# Side-chain replacements in a minibinder against an acyl-CoA thioester hydrolase

The target was an acyl-CoA thioester hydrolase from an unclassified Gillisia.

Target sequence: MKSHQTYVKVRYAETDQMGVVHHGNYAQYLEMARIDWLEELGVSYGSMEKDGIMLPVYVMSFKFLQPAHFEDTLRIETKLMELPRVKIGFEYTIYNQNEQLITTASTVLVFMDSITKRPVRCPQFLLEKLKD

Starting minibinder: GREYDEKLLKIVRKLKEALYNNASTEVLLDLFGEFFREIFDNGGPEDNPEVIDLALEAYEIAEDSDDELSDEDIKKIGKYLDKIEDILIERLQ

A model of the two together, with the target as the first chain:
């Protein structure tokens, strides 16, 4: 599946007293990356939400290999796991500015109707772009 | 919590009853909706990743089916529901 790269500059607020990124902040980096991934396909995360489709994360996993520090520029490579049905899964590989591998991660999200809370299939407009 | 797990267990047992009494796929999908609504209202997906994953696998089989489930699909859905039930019973001990 096609990959996409997102660049994130580590901010002071994201780091501890030693200048190391707290592991809890990585979820936000992944969210930025998958929003960018969707926008590259011409799909607005916000427009899906306006259409009543939620995309909650129900699985998130991380392997922290090296710390990231204040002022690092992280390059996040985001890849789709497989063609989605009710679930959409992403794999992430995070490098620092020196191309050192920092973190690998994955998320699995579920397409949900925001009112009924019932799982729904991947929207047709997104599925069409993924099959191209 | 205990009340949360008891509610989920009740819904799983309704799903099993409907499945083996040849309820329509629409009835099954509605019961799955009740299950997921309980999770999102009271527990969130992260509280039960194994249970949620099993439920989604079963749900996808039912949603892919026309009005009638094949015997193979009934068996597959039943196995997922059995695993969910076992997990919930163990947690309630």
């Amino acid at each position: 599946m096609k990959s996409h790269q997102t660049y994130v500059k580590v901010r002071y607020a994201e780091t501890d007293q030693m200048g190391v990124v707290h592991h809890g902040n990585y979820a936000q980096y992944l969210e930025m990356a998958r929003i960018d991934w969707l926008e590259e396909l011409g799909v607005s995360y916000g427009s899906m939400e306006k259409d009543g489709i939620m995309l909650p994360v129900y699985v998130m996993s991380f392997k922290f290999l090296q710390p990231a520090h204040f002022e690092d520029t992280l390059r996040i490579e985001t890849k789709l796991m497989e063609l989605p049905r009710v679930k959409i899964g992403f794999e992430y590989t995070i490098y620092n500015q020196n191309e050192q591998l920092i973190t690998t991660a994955s998320t699995v999200l579920v397409f949900m109707d925001s009112i009924t809370k019932r799982p729904v299939r991947c929207p047709q407009f997104l599925l069409e772009k993924l099959k191209d | 919590g205990r009340e949360y797990d008891e509610k989920l267990l009740k819904i799983v047992r309704k799903l099993k009853e409907a499945l083996y009494n040849n309820a329509s796929t629409e009835v099954l999908l509605d019961l799955f909706g009740e299950f997921f609504r309980e999770i999102f209202d009271n527990g969130g997906p992260e509280d039960n990743p194994e249970v949620i994953d099993l439920a989604l696998e079963a749900y996808e089989i039912a949603e892919d089916s026309d009005d009638e489930l094949s015997d193979e699909d009934i068996k597959k859905i039943g196995k997922y529901l059995d695993k969910i039930e076992d997990i919930l019973i163990e947690r309630l001990q």

Every structure and binding effect described here was computed, and none was measured.

## Phe36Tyr + Arg37Ile + Glu63Arg

This mutant was predicted to impair binding relative to the starting design, which remained the template, meaning the best design so far. In the binder's second helix, Phe36 had rested on target Pro119, and Arg37 had hydrogen-bonded to the target's Thr116 backbone. In the third, Glu63 had formed a salt bridge with target Arg121. The mutant could not be placed reliably, but isoleucine cannot make that hydrogen bond, and arginine facing arginine may have added repulsion.

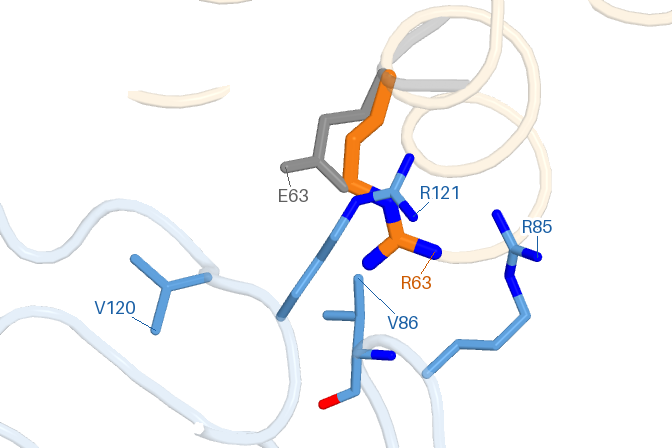
Glu63Arg, overlaid on the template's pose near target Val86 and Arg121, with the old side chain gray, the new one orange and target residues blue. Dashes in these pictures mark polar contacts in a single prediction; the text follows the consensus of the predictions, so the two can differ.

## Leu56Trp + Tyr59Trp + Glu63Ala

Binding was predicted to suffer here too, and the template stayed. Binder Leu56 had nestled among target Tyr58, Lys87, Val110 and Pro119, while Tyr59 had lain against that proline and hydrogen-bonded to its backbone. No dependable pose emerged, perhaps because two tryptophans crowded this patch.

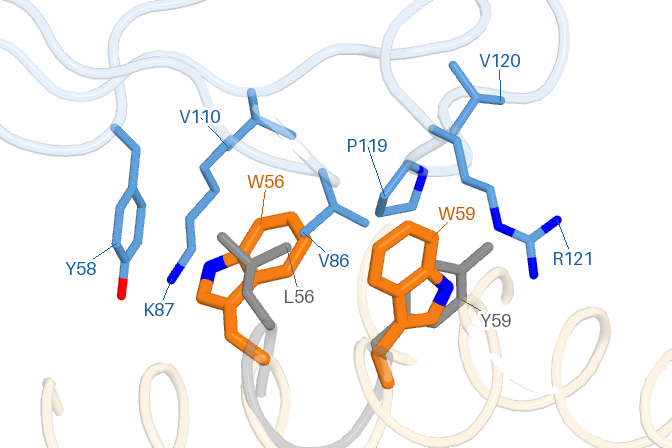
Leu56Trp and Tyr59Trp beside target Tyr58, Lys87, Val110 and Pro119.

## Phe36Tyr + Asp53Leu + Glu57Arg + Asp64Glu

These replacements left predicted binding about the same and were not kept. Binder Tyr36 added contact with target Tyr58, Leu53 traded polar bonds for packing on target Val59 and Val108, and Glu64 still paired with target Arg85. Binder positions 53 and 57 lost their salt bridges to target Lys87, but Glu60 gained one. Gains and losses may have cancelled.

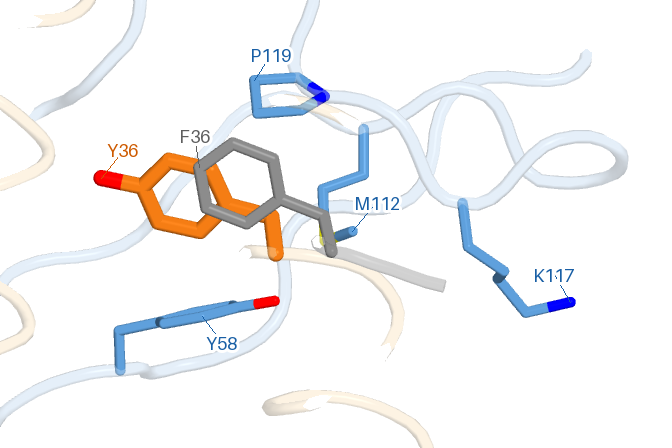
Phe36Tyr among target Tyr58, Met112, Lys117 and Pro119.

## Gly33Leu + Asp41Tyr + Tyr59Phe + Glu63Met

The prediction was for impaired binding, so the template stood. Binder Gly33 and Asp41 had only grazed target Arg118 and Lys117, respectively. Both gained bulk, while positions 59 and 63 lost their polar groups. With the pose uncertain, no single cause could be identified.

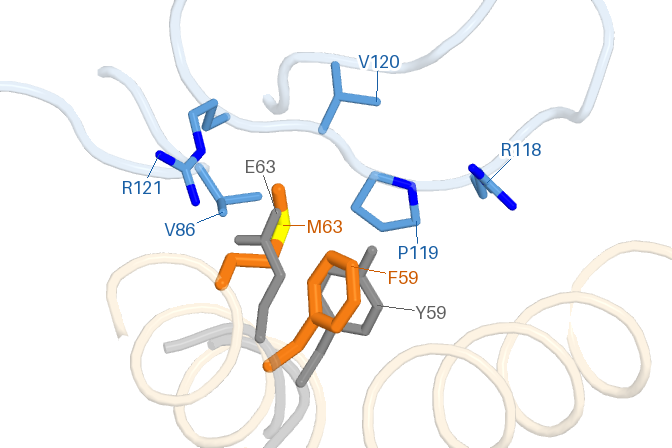
Glu63Met and Tyr59Phe near target Arg118, Pro119 and Arg121.

## Gly33Leu + Arg37Tyr + Glu63Leu

This combination was also predicted to impair binding and was dropped. It gave up the binder arginine that had reached target Thr116 and Lys117, along with the salt bridge to target Arg121. Its placement was unreliable, but the recurrence of Gly33Leu suggested limited room beside target Arg118.

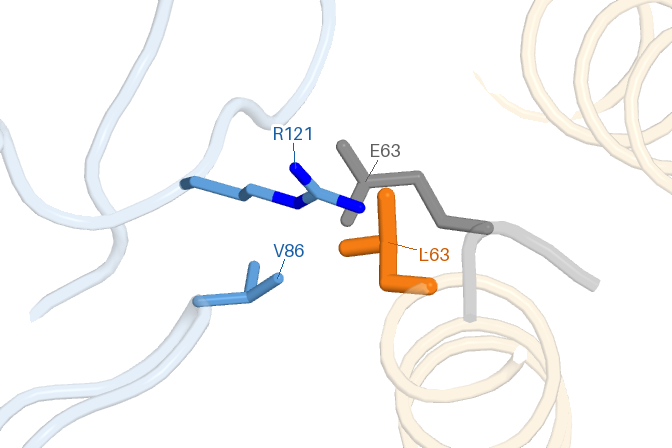
Glu63Leu next to target Val86 and Arg121.

## Asp41Thr + Glu57Asp

Predicted binding hardly moved, and the template was retained. Binder Thr41 brushed target Lys117 much as aspartate had. The shorter Asp57 still reached target Lys87, so either acid apparently sufficed for that salt bridge.

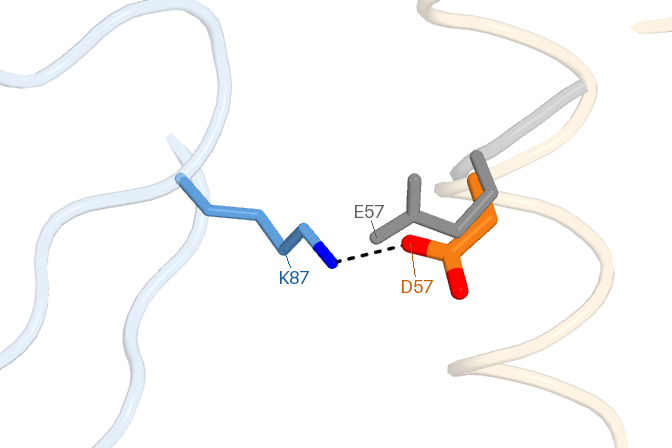
Glu57Asp beside target Lys87.

## Ile52Tyr + Glu63Lys

The pair was predicted to impair binding and was set aside. Binder Ile52 had packed against Tyr58, on a target strand. No trustworthy pose resulted; a bulkier ring there, or a positive lysine facing target Arg121, could have been responsible.

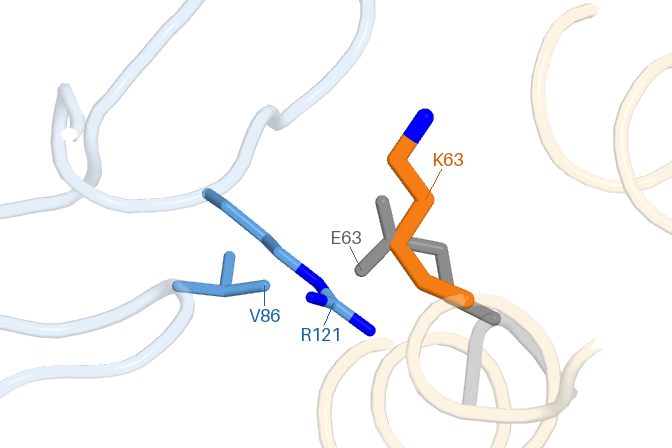
Glu63Lys near target Val86 and Arg121.

## Asp41Gln + Glu46Met + Leu56Lys

A large impairment of binding was predicted, leaving the template unchanged. Binder Asp41 and Glu46 had made only glancing contacts, whereas Leu56 had sat at the heart of the interface. The mutant found no convincing pose, plausibly because it put a positive charge into a largely nonpolar patch beside target Lys87.

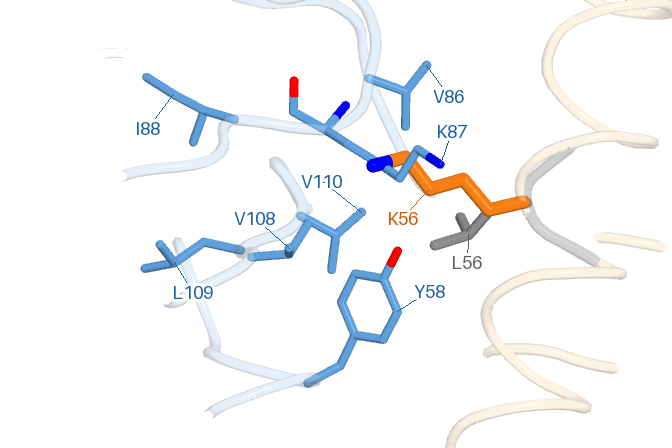
Leu56Lys, overlaid on the template's pose, among target Tyr58, Lys87 and Val110.

## Asp30Asn + Pro49Ser + Glu63Leu

This mutant was predicted to improve binding and became the template. Binder Asn30 exchanged a salt bridge with target Arg118 for a hydrogen bond, and Ser49 lay lightly against target Tyr58 and Val59. Leu63 merely skimmed target Val86 and Arg121, so the salt bridge at that position had been dispensable, at least in this company. The contacts did not explain the gain.

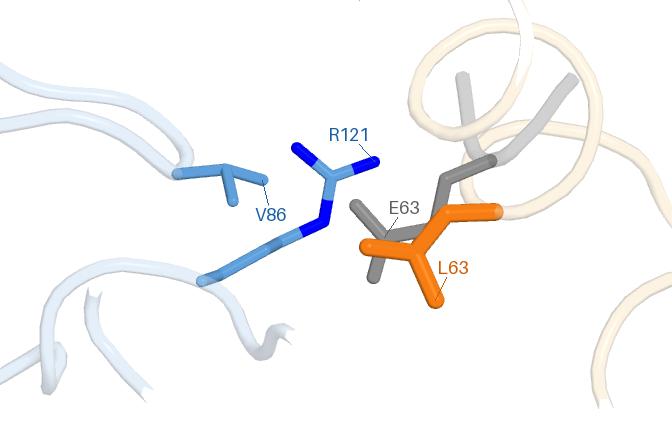
Glu63Leu alongside target Val86 and Arg121.

## Glu26Ala + Leu29Val + Ile52Arg

Binding was predicted to be severely impaired, and none of these replacements was kept. Binder Glu26 had paired with target Arg118, with Leu29 just touching the same residue. The pose became uncertain. Losing that salt bridge may have mattered, as may replacing the compact, nonpolar Ile52 against target Tyr58 with a long, charged chain.

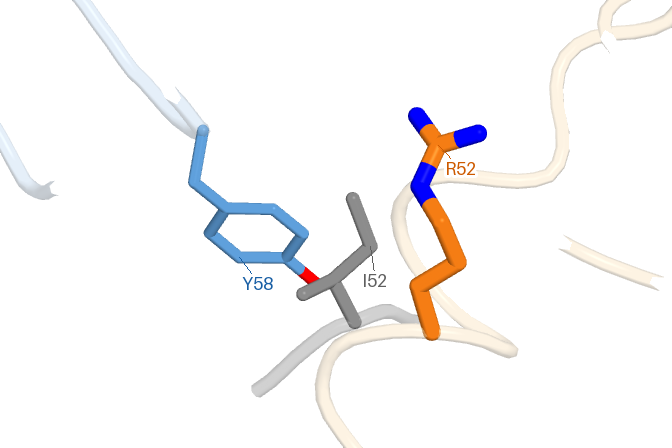
Ile52Arg beside target Tyr58.

## Arg37Lys + Asp53Ser + Tyr59Phe

Together these were predicted to improve binding, and all were carried forward. Binder Phe59 lost the hydroxyl's hydrogen bond but lay against target Arg118 as well as Pro119. Lys37 lost the bond to target Thr116 and packed on target Lys117 despite their like charges. Ser53 gave up aspartate's bonds to target Tyr58 and Lys87. Better nonpolar packing may have outweighed these polar losses.

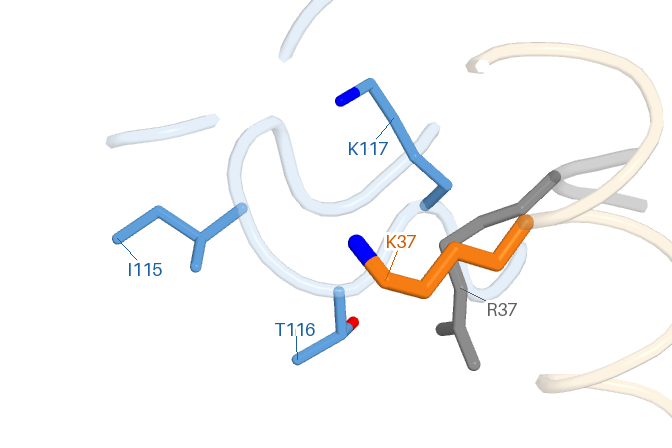
Arg37Lys near target Ile115, Thr116 and Lys117.

## Tyr4Phe + Thr25Ser + Asp47Glu + Val51Leu

Improved binding was predicted for this mutant, making it the next template. None of these positions, spread across the binder's three helices, touched the target consistently before or after. Binder Ser49 did settle against target Tyr58, so a subtle repositioning was possible, but the cause remained unclear.

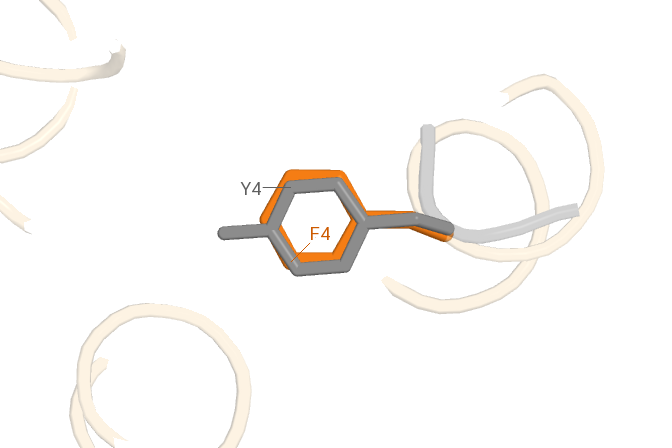
Tyr4Phe, with no target residue close enough to be drawn.

## Phe36Val + Leu56Tyr + Glu57Phe + Phe59Tyr

These replacements were predicted to impair binding greatly and were discarded. Binder Phe36 had covered target Met112 and Pro119, and Glu57 had paired with target Lys87. No reliable pose remained. Shrinking position 36 while enlarging position 56 probably spoiled the fit around target Pro119.

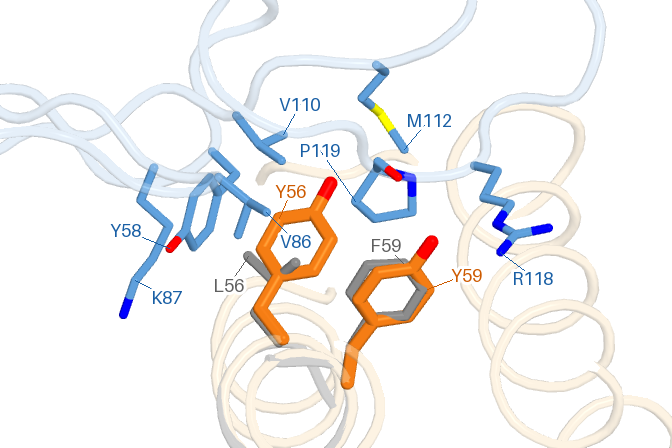
Leu56Tyr and Phe59Tyr, overlaid on the template's pose, near target Tyr58, Lys87, Val110 and Pro119.

## Leu29Ile + Glu57Asp + Glu60Gln

Conservative as it looked, this mutant was predicted to impair binding sharply, and the template stayed. Binder Ile29 lost leucine's packing on target Arg118, and Gln60 shifted from target Val86 to Arg85. Binder Phe36 and Phe59 also lost touch with target Met112 and Arg118, respectively. Asp57 kept its salt bridge and had been tolerated earlier, so suspicion fell on the other two replacements.

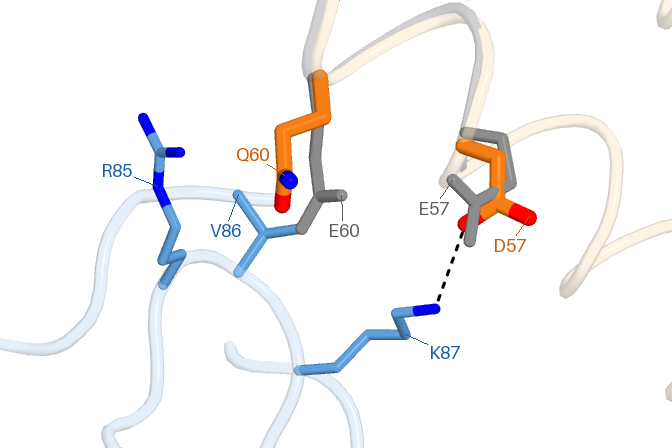
Glu60Gln and Glu57Asp beside target Arg85, Val86 and Lys87.

## Ser53Leu + Glu57Val + Asp64Leu

The calculations predicted much weaker binding, so the template was kept. Binder Glu57 had paired with target Lys87, and Asp64 with target Arg85 and Arg121. The mutant could not be positioned with confidence. An earlier mutant had tolerated Leu53 and no acid at 57 while retaining one at 64, which pointed tentatively to Asp64Leu or the combined loss of charge.

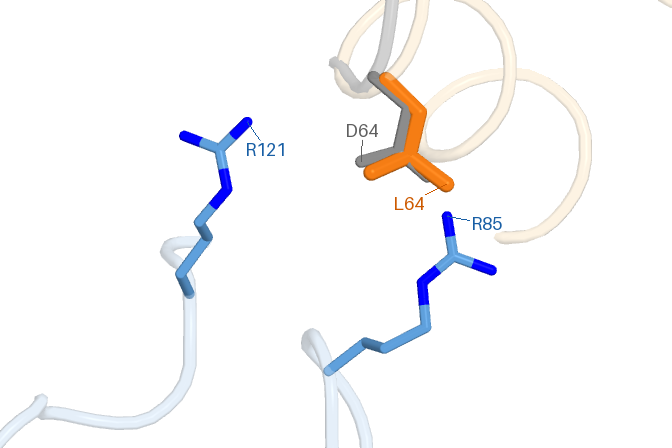
Asp64Leu, overlaid on the template's pose, facing target Arg85 and Arg121.

## Gly33Ala + Glu46Leu

This pair was predicted to improve binding and was adopted. Binder Ala33 packed against target Arg118, which glycine had scarcely reached, and Leu46 made nonpolar contact with target Val57 and Tyr58. Binder Ser49 now hydrogen-bonded to the target's Tyr58 backbone, and Glu60 paired with target Lys87. Both replacements seemed to fill gaps, though neither was tested alone.

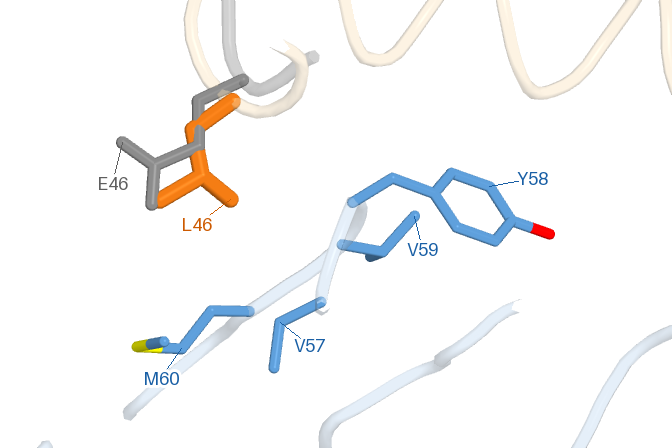
Glu46Leu beside target Val57, Tyr58, Val59 and Met60.

## The final design

The Gly33Ala + Glu46Leu mutant was the best overall, with a confidently modelled interface and far better predicted binding than the start. It also carried Tyr4Phe + Thr25Ser + Asp30Asn + Arg37Lys + Asp47Glu + Pro49Ser + Val51Leu + Asp53Ser + Tyr59Phe + Glu63Leu.

Final sequence: GREFDEKLLKIVRKLKEALYNNASSEVLLNLFAEFFKEIFDNGGPLENSELISLALEAFEIALDSDDELSDEDIKKIGKYLDKIEDILIERLQ

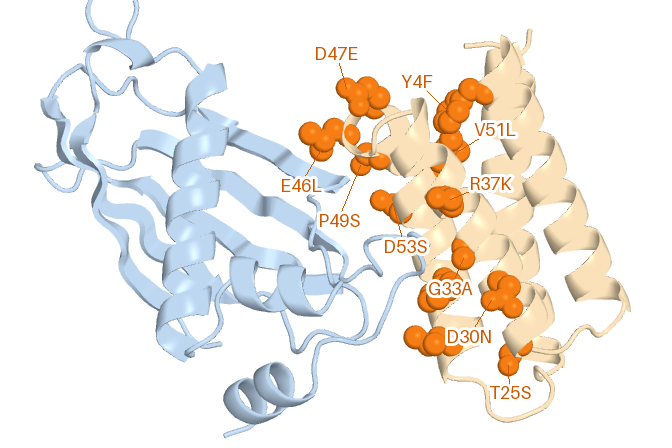
The final complex, with the target pale blue, the binder pale orange and side chains that differ from the start as orange spheres.

## What the predictions favored

The predictions favored a nonpolar center with closely fitted side chains. Binder Phe36, Phe40 and Phe59 covered the target loop surface at Pro56, Met112 and Pro119. Pro45, Leu46, Ile52 and Leu56 gathered around target Tyr58, with Leu56 also reaching Val110. Small residues suited binder positions 33, 49 and 53.

Around the rim, the favored design offered acids to the target's positive charges: binder Glu26 to Arg118, Asp41 to Lys117, Glu57 and Glu60 to Lys87, and Asp64 to Arg85. Not every salt bridge was needed, since neutral Asn30, Ser53 and Leu63 all arrived in mutants with better predicted binding.

The binder changes to avoid were aromatic or charged replacements at 52 and 56, leucine at 33, positive charge at 63, and loss of Leu29 or the acids at 26, 60 and 64. Each appeared only in mutants predicted to impair binding, but always alongside other replacements, so these cautions remained inferences.